A nanobody against a bacterial pyrophosphokinase

The starting design was a nanobody of 118 residues that sat against its target mainly through its third binding loop, CDR3. The target was 2-amino-4-hydroxy-6-hydroxymethyldihydropteridine pyrophosphokinase, a folate-pathway enzyme, from Bacteroidia. All structures and binding outcomes here were predicted by computer, and none was measured.

Target sequence: MARALVLLGGNEAKTRRLIELAVEKIDLEIGNIVRRSSLYESAPWGFESDSNFLNCVIEVYIENIEPQSLLNKVLGIEKELGRKRQAAGGYLSRPIDIDILFIDNMVIETEKLRLPHPRLHLRRFTLLPLNEYWSDWYHPVLGKTLSELLNECEDRGFVQRLA

Starting nanobody: QVQLQESGGGLVQAGGSLRLSCAASGTISSMYAIGWYRQAPGKERELVAGIFGDGSIKYADSVKSRFTISRDNAKNTVYLQMNSLKPEDTAVYYCAAQLRRRAFGPYWGQGTQVTVSS

Co-folded model of the target and the binder:
């Protein structure tokens, strides 16, 4: 049995509902959801839209893990929940993002999948929910716990846990 | 995963013009946004201009009407035309790319120096 940490989020009015639907689909199609962080609200940064983001982290137990299969299932759920016409100019926006952050201590470096997620340590909107239950989780590439990564994070953006 | 290479910086007299280029390794029309930030000595890095995947454009108030951002999707290149340059435009200019709406932070270029002399 493998433990996966997965980030769910978006910045639309229906994001809370979409997160609930994604959790239900993950539980049905991927594995048991054994732990879920609070929702965290964060301000847009840089080019981001004017709407705040909501994010949470879930822990999923998966009996017969195959990392590429997990990625394919996650992408399928994103597609199912977020069917949209392609925007003019080629960009396709998704109303919900589902990112695999860790699968146990696996290190994967393929064109399609990188684990641990290569940029999870750069933003407080990711590190704060991770630190709610997984502060002692060890990052196998950076050689630090998630609490140490949070302490080092240079992101100063607004992030607030929601009640 | 995305490499960005700036060019076109240099020394210019006040009132002059420069054109910056940013070559991207990825398909820029499929990105959420690509554009320019700048950082003057002792100041925070700030947004200058961005162009979104749908073609919409955003400028900082301090550069409106003087700077023009554009892109060439076939060359995967973004340009910043800077006219009527002022000494306060002196900074390192960074190309930045954001692949998705929810960002883990932008990808940054190495930066190119722009110096506007009085």
């Amino acid at each position: 049995m493998a433990r996966a940490l997965v980030l769910l989020g978006g910045n639309e009015a229906k994001t809370r509902r979409l997160i609930e639907l994604a959790v239900e689909k993950i539980d049905l199609e991927i594995g048991n959801i054994v732990r879920r962080s609070s929702l965290y609200e964060s301000a847009p940064w840089g080019f981001e839209s004017d709407s705040n983001f909501l994010n949470c982290v879930i822990e999923v137990y998966i009996e017969n893990i195959e990392p590429q299969s997990l990625l394919n299932k996650v992408l399928g759920i994103e597609k199912e929940l977020g069917r949209k016409r392609q925007a003019a100019g080629g960009y396709l926006s998704r109303p919900i993002d589902i990112d695999i952050l860790f699968i146990d201590n696996m290190v994967i470096e393929t064109e399609k999948l990188r684990l641990p997620h290569p940029r999870l340590h750069l933003r407080r909107f990711t590190l704060l929910p991770l630190n709610e239950y997984w502060s002692d989780w060890y990052h196998p590439v950076l050689g630090k716990t998630l609490s140490e990564l949070l302490n080092e994070c240079e992101d100063r953006g607004f992030v607030q846990r929601l009640a | 995963q995305v490499q960005l290479q700036e060019s076109g910086g240099g020394l210019v007299q006040a009132g002059g013009s420069l054109r910056l280029s940013c070559a991207a390794s990825g398909t820029i029309s499929s990105m959420y946004a690509i554009g320019w930030y700048r950082q003057a000595p002792g100041k925070e890095r700030e947004l200058v201009a961005g162009i979104f995947g749908d073609g919409s454009i955003k400028y900082a108030d301090s550069v409106k009407s003087r700077f023009t951002i554009s892109r060439d999707n076939a060359k995967n290149t973004v340009y910043l035309q800077m006219n009527s340059l002022k000494p306060e435009d002196t900074a390192v200019y960074y190309c930045a790319a954001q692949l998705r709406r929810r960002a883990f932070g932008p990808y940054w270029g190495q930066g190119t120096q722009v110096t506007v002399s009085s």

Numbering runs sequentially along each chain and follows no antibody scheme. In CDR3, R100 and R102 formed salt bridges with the target's D97 and D99, and R101 formed one with its E12. Binder F104 lay among target L7, H117, L120 and F125. Nearby, the nanobody's A33, Y37, L47 and F52 gathered around target F47, while its P106 and W108 rested against target W45. Each mutant was made from, and compared with, the best design so far, called the template.

The first mutant, R101K/A103G in CDR3, was expected to hurt binding. R101 had hydrogen-bonded to target N11 and S93 besides pairing with E12, and the backbone of A103 had bonded to target R123. The mutant could not be placed reliably. Lysine keeps the charge but offers fewer hydrogen bonds, and glycine loosens a loop, so either could have been responsible.

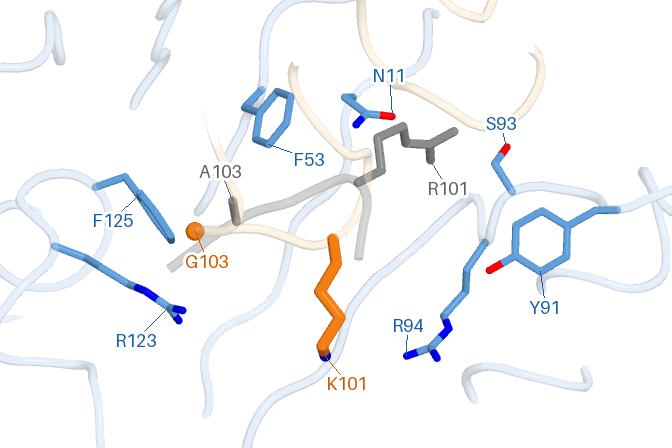
R101K/A103G near target N11, Y91 and R123, with old side chains gray, new ones orange and target residues blue. Only one of the repeated predictions is pictured each time, with dashes for its possible hydrogen bonds; some don't hold up in repeat predictions, and the text doesn't count them.

S30R/F52K, in CDR1 and CDR2, was expected to help, and it became the template. The new R30 only grazed target G89 and Y91, and K52 gave up the phenylalanine's contact with target F47 for a faint one with E48. Binder S29 gained a hydrogen bond to the backbone of target G89. Lysine near a glutamate may be favorable, but neither substitution was tested alone.

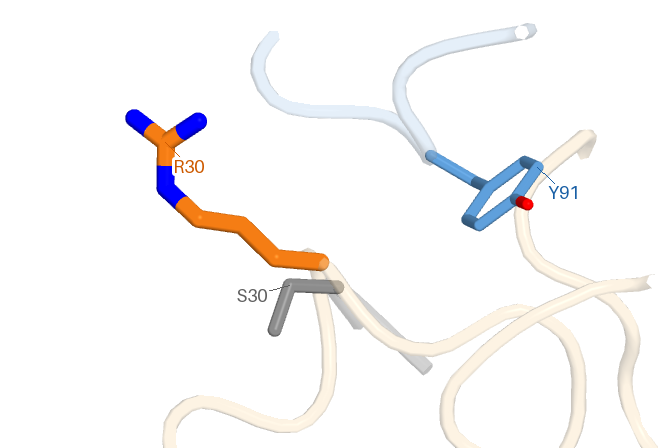
S30R beside target Y91.

S29Y/F104E/P106F was expected to hurt badly. S29 had bonded to the backbone at target G89 and Y91, F104 had occupied a largely nonpolar patch, and P106 had leaned on target W45. With all three changed, no dependable arrangement emerged, and the damage could not be apportioned.

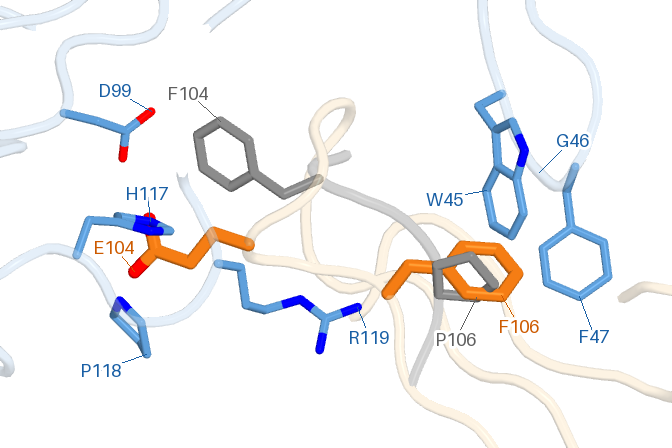
F104E and P106F on the earlier pose, near target W45, H117 and R119.

F104E alone was also expected to hurt, though less, and its placement was likewise uncertain. The ring had touched target L7, F125 and D99. In that pose a glutamate would probably lose the nonpolar contact and bring its negative charge close to the aspartate.

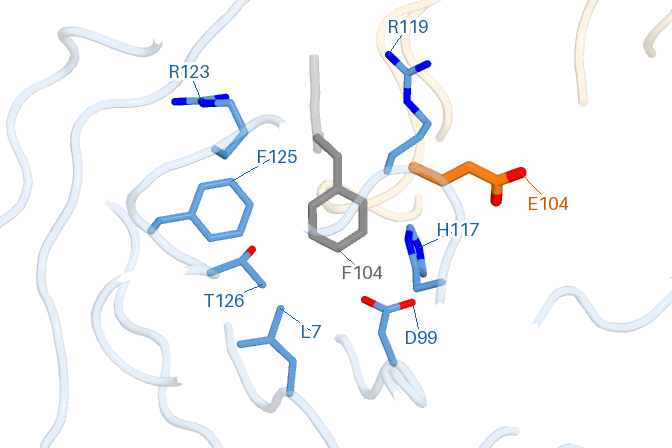
F104E on the earlier pose, among target L7, D99, H117 and F125.

Y32R/F104P/Y107K was expected to do considerable harm. It removed aromatic rings that had lain against target Y91 (from Y32), L7 and F125 (from F104), and R119 (from Y107). The model settled on no convincing pose. Lysine beside target R119 might be repelled, and proline constrains the backbone, but neither effect was isolated.

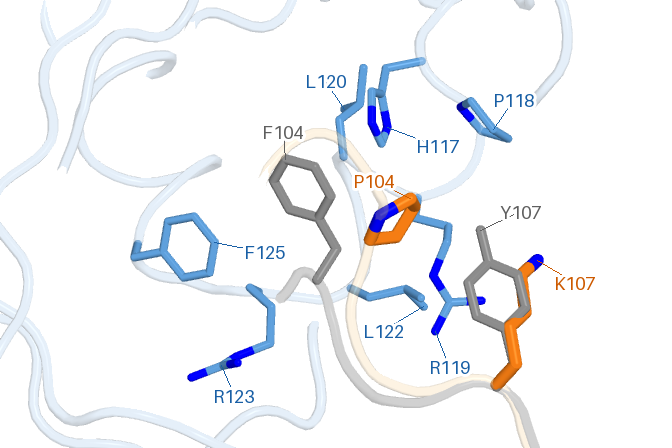
F104P and Y107K on the earlier pose, near target H117, R119 and F125.

On its own, R101N was expected to hurt severely. The arginine had reached target E12, hydrogen-bonded to N11 and lain against F53, whereas the mutant had no trustworthy placement. Asparagine is short and neutral, so reach and positive charge both seemed to matter here.

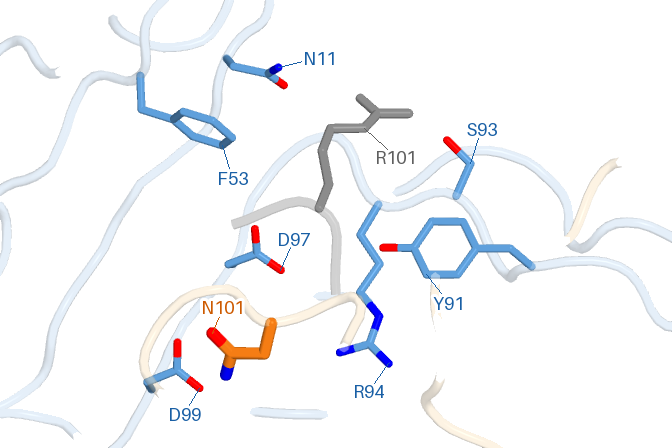
R101N on the earlier pose, near target N11, F53 and Y91.

R100L/F104E was expected to hurt. Leucine surrendered R100's salt bridges with target D97 and D99, and E104 merely brushed target R119. The nanobody shifted, losing the hold of its CDR1 on target G89 and Y91, while its R101 found a new partner in target E78. That salt bridge apparently did not make up for the losses.

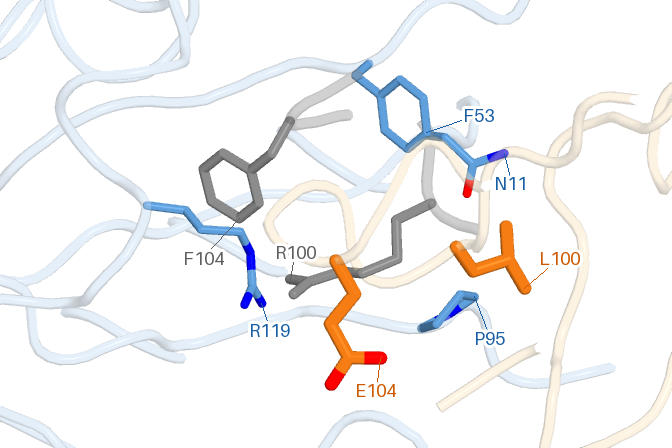
R100L/F104E with the old binder laid onto the new pose, near target N11, F53 and R119.

A large setback was expected from S29L/I34K/Y107K, which was predicted to hurt without yielding a credible complex. S29 had bonded to target G89, I34 had scarcely reached target F47, and Y107 had rested on target R119. Position 34 usually faces a nanobody's core, so lysine there may have disturbed the fold, although the other substitutions could also have contributed.

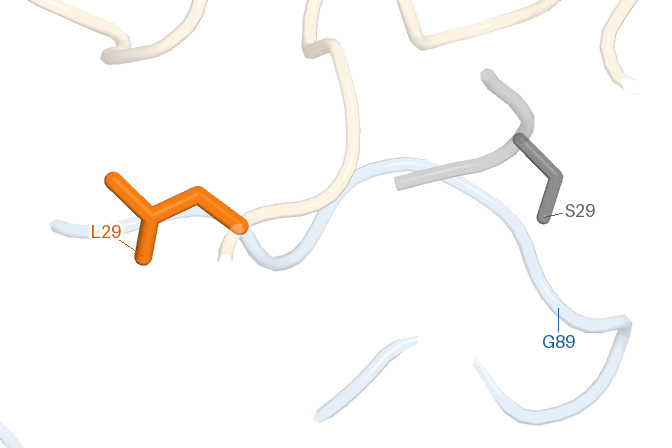
S29L on the earlier pose, beside target G89.

R100L/A103I/F104E was expected to help and was carried forward as the template. The pose shifted and CDR1 again let go of target G89 and Y91. Binder L100 lay against target R94, and R101 bridged to target E78 and D99. I103 settled against target D99, H117 and L120, ground once held by F104, leaving E104 at the margin. This mutant differed from R100L/F104E only by A103I, so isoleucine made the difference in that background, probably by restoring nonpolar bulk to the vacated patch.

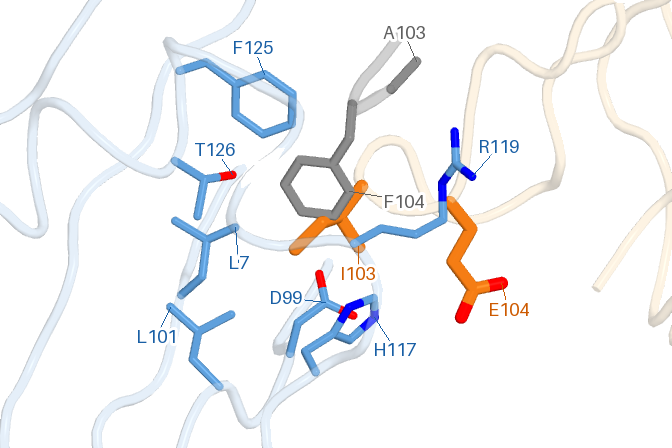
A103I and F104E with the old binder laid onto the new pose, near target L7, D99, H117 and F125.

I103E was expected to hurt greatly. The isoleucine's contacts with target D99, H117 and L120 gave way to an unresolved pose. As with the earlier F104E, this suggested that a carboxylate was unwelcome in a partly greasy site that already held an aspartate.

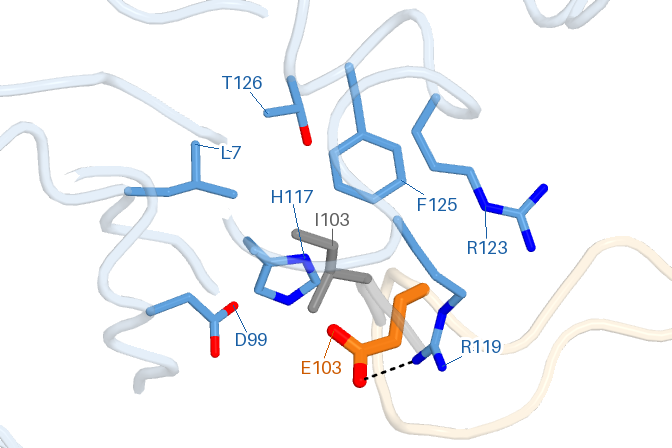
I103E among target L7, D99, H117 and F125.

G53L/L100H, too, was expected to hurt a great deal. Binder G53, in CDR2, had been in slight contact with target G90, and L100 had lain along target R94. The mutant could not be positioned with confidence, so the contacts did not reveal whether added bulk at 53 or a polar ring at 100 was at fault.

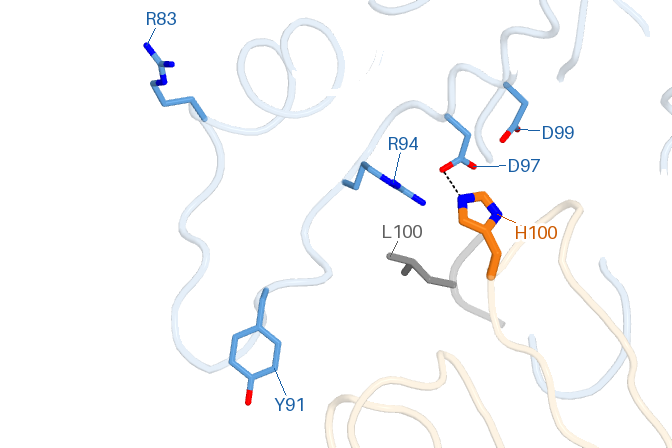
L100H near target R83, R94 and D97.

I34L was expected to make no real difference, and the template stayed. Both side chains only skimmed target F47, as suited a conservative exchange at the edge of the interface.

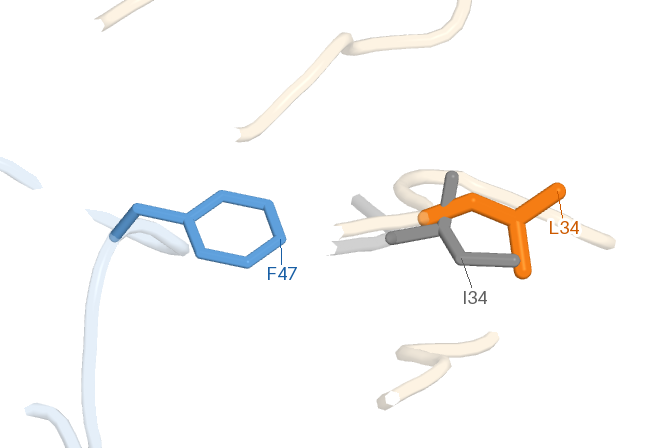
I34L beside target F47.

G35A/I51F/Q98V was expected to hurt. Binder A35 now pressed on target F47, F51 remained as peripheral as the isoleucine, and V98 touched target F47 and E48 as well as W45. The backbone of binder residues 103 and 104 gained bonds to target R123. However, binder Y37 and A96 lost contact with target W45, which may have outweighed the additions.

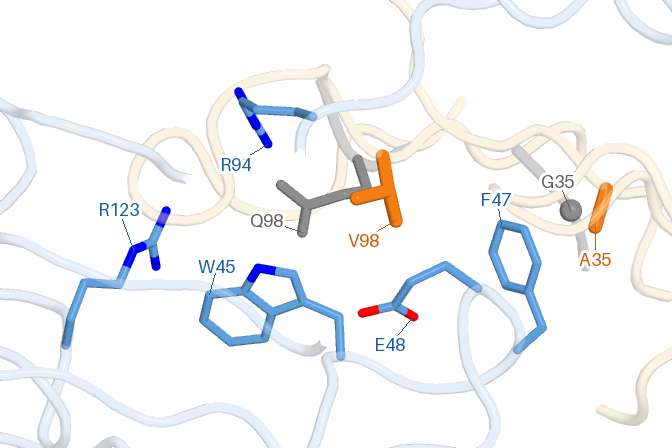
G35A and Q98V near target W45, F47 and E48.

With R101G, the change was expected to hurt heavily. Glycine could not replace the arginine's salt bridges to target E78 and D99, and no reliable pose was found. Position 101 thus appeared to need its long, basic side chain in both poses, even though its acidic partners differed.

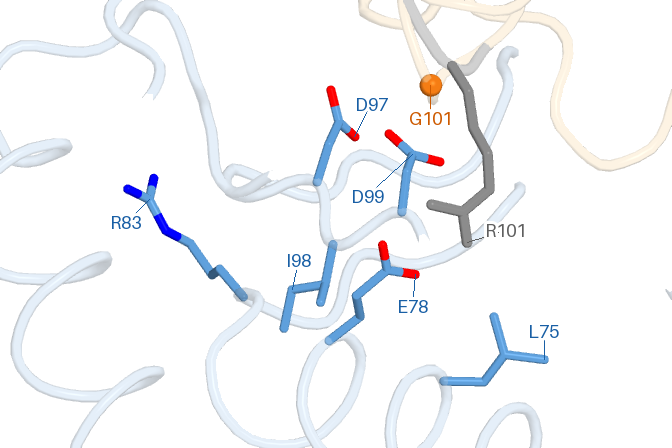
R101G near target E78, R83 and D99.

G53P was expected neither to help nor to hurt, and it was not kept. A faint contact with target G90 became a faint one with E48, and binder Y32 picked up target L92. This position seemed to contribute little directly.

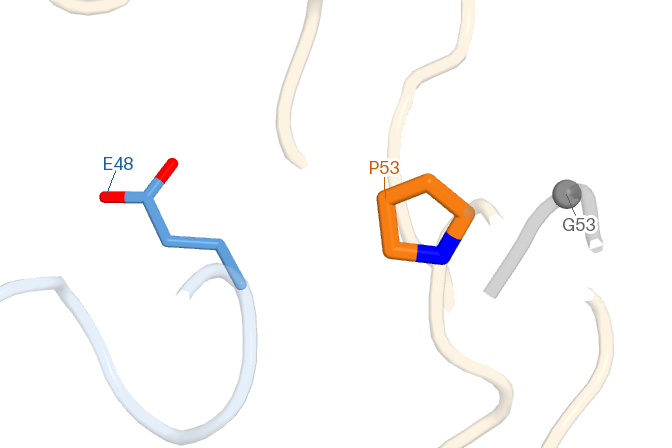
G53P with the old binder laid onto the new pose, beside target E48.

Q98M/L100S/I103E was expected to hurt markedly. The original residues had touched target W45, R94 and the patch around H117, respectively, and the mutant's position was left in doubt. I103E alone had been very damaging, so little could be learned about the other two substitutions.

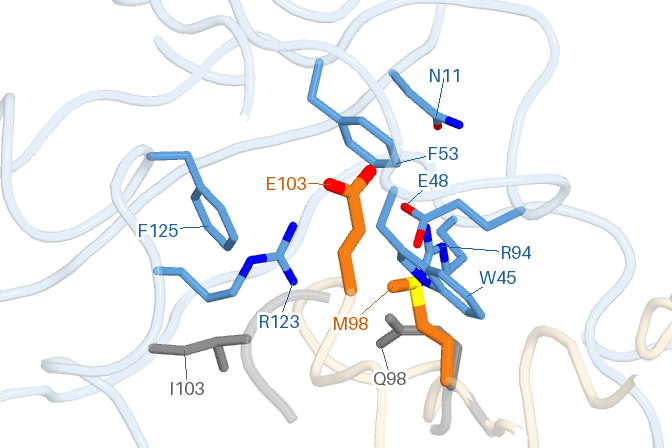
Q98M and I103E on the earlier pose, near target W45, R123 and F125.

L99G, in CDR3, was expected to help greatly and became the template. The leucine had made no consistent contact, and the glycine only just reached target R94. The gains lay elsewhere: binder Y37 hydrogen-bonded to the backbone of target F47, and binder R101 to that of target I98. Removing the side chain may have given the loop room or flexibility to seat its neighbors better.

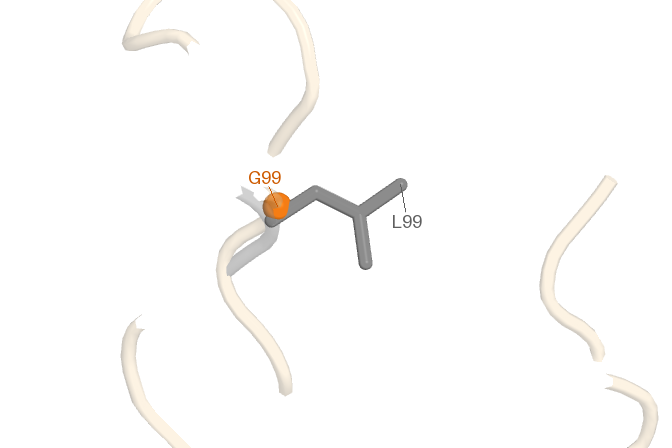
L99G, with no target residue close enough to be drawn.

A33Y/R102E was expected to hurt substantially. Like the arginine, E102 hydrogen-bonded to target S42 and N55 and lay against F53 and F125, but it lost the bonds to target A43 and D97 and gained a backbone bond to R123. Binder Y33 kept target F47 and exchanged E48 for P44, while binder Y37 moved its hydrogen bond from target F47 to W45. Either the charge reversal or crowding by the tyrosine could have been the cause.

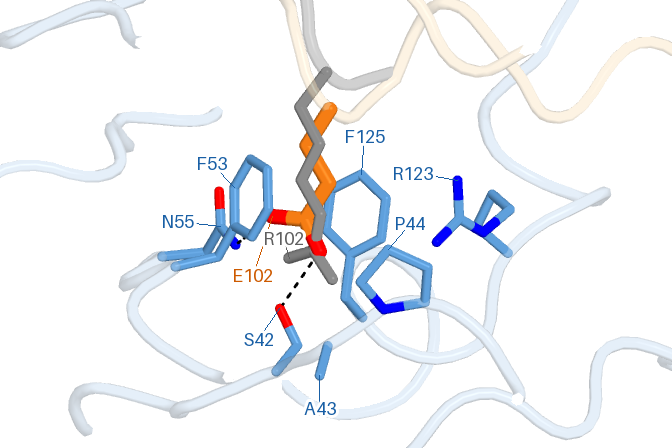
R102E among target S42, N55, R123 and F125.

The best design overall was therefore the L99G template, carrying S30R/F52K/L99G/R100L/A103I/F104E. It was expected to bind far better than the starting nanobody, although its interface was modelled with only moderate confidence.

Final nanobody: QVQLQESGGGLVQAGGSLRLSCAASGTISRMYAIGWYRQAPGKERELVAGIKGDGSIKYADSVKSRFTISRDNAKNTVYLQMNSLKPEDTAVYYCAAQGLRRIEGPYWGQGTQVTVSS

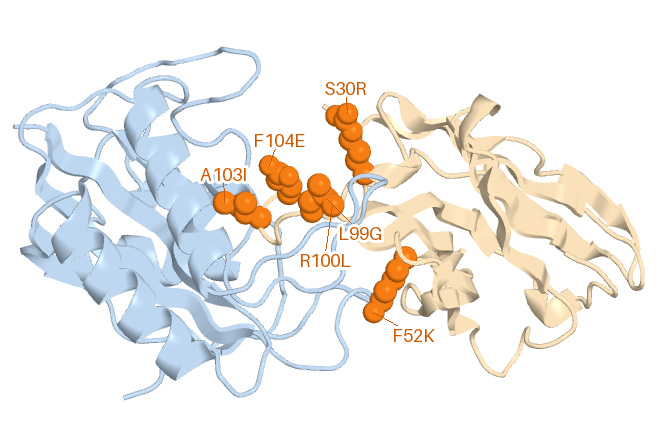
The final complex, with the target pale blue, the binder pale orange and side chains that differ from the start as orange spheres.

The predictions favored a binder anchored through CDR3. They favored arginine at 101, reaching the target's acidic E78 and D99, and a sizeable nonpolar side chain against the patch around target H117, supplied by isoleucine at 103 once F104 was gone. Arginine at 102 bonded to target S42 and N55 and lay against F53 and F125, though it was never changed alone. Glycine was preferred to leucine at 99, probably for the loop's sake. Around this anchor, target W45 and F47 were covered by aromatic and nonpolar binder residues, chiefly A33, Y37, L47, A96, P106 and W108, with Q98 adding a hydrogen bond to W45.

The predictions argued against short, neutral residues at 101, and against placing glutamate in the H117 patch: E104 was accepted only in a shifted pose where I103 occupied that site. Added contacts around target F47 brought no benefit when accompanied by losses at W45. Modest exchanges at peripheral binder positions, such as I34L and G53P, were expected to change little.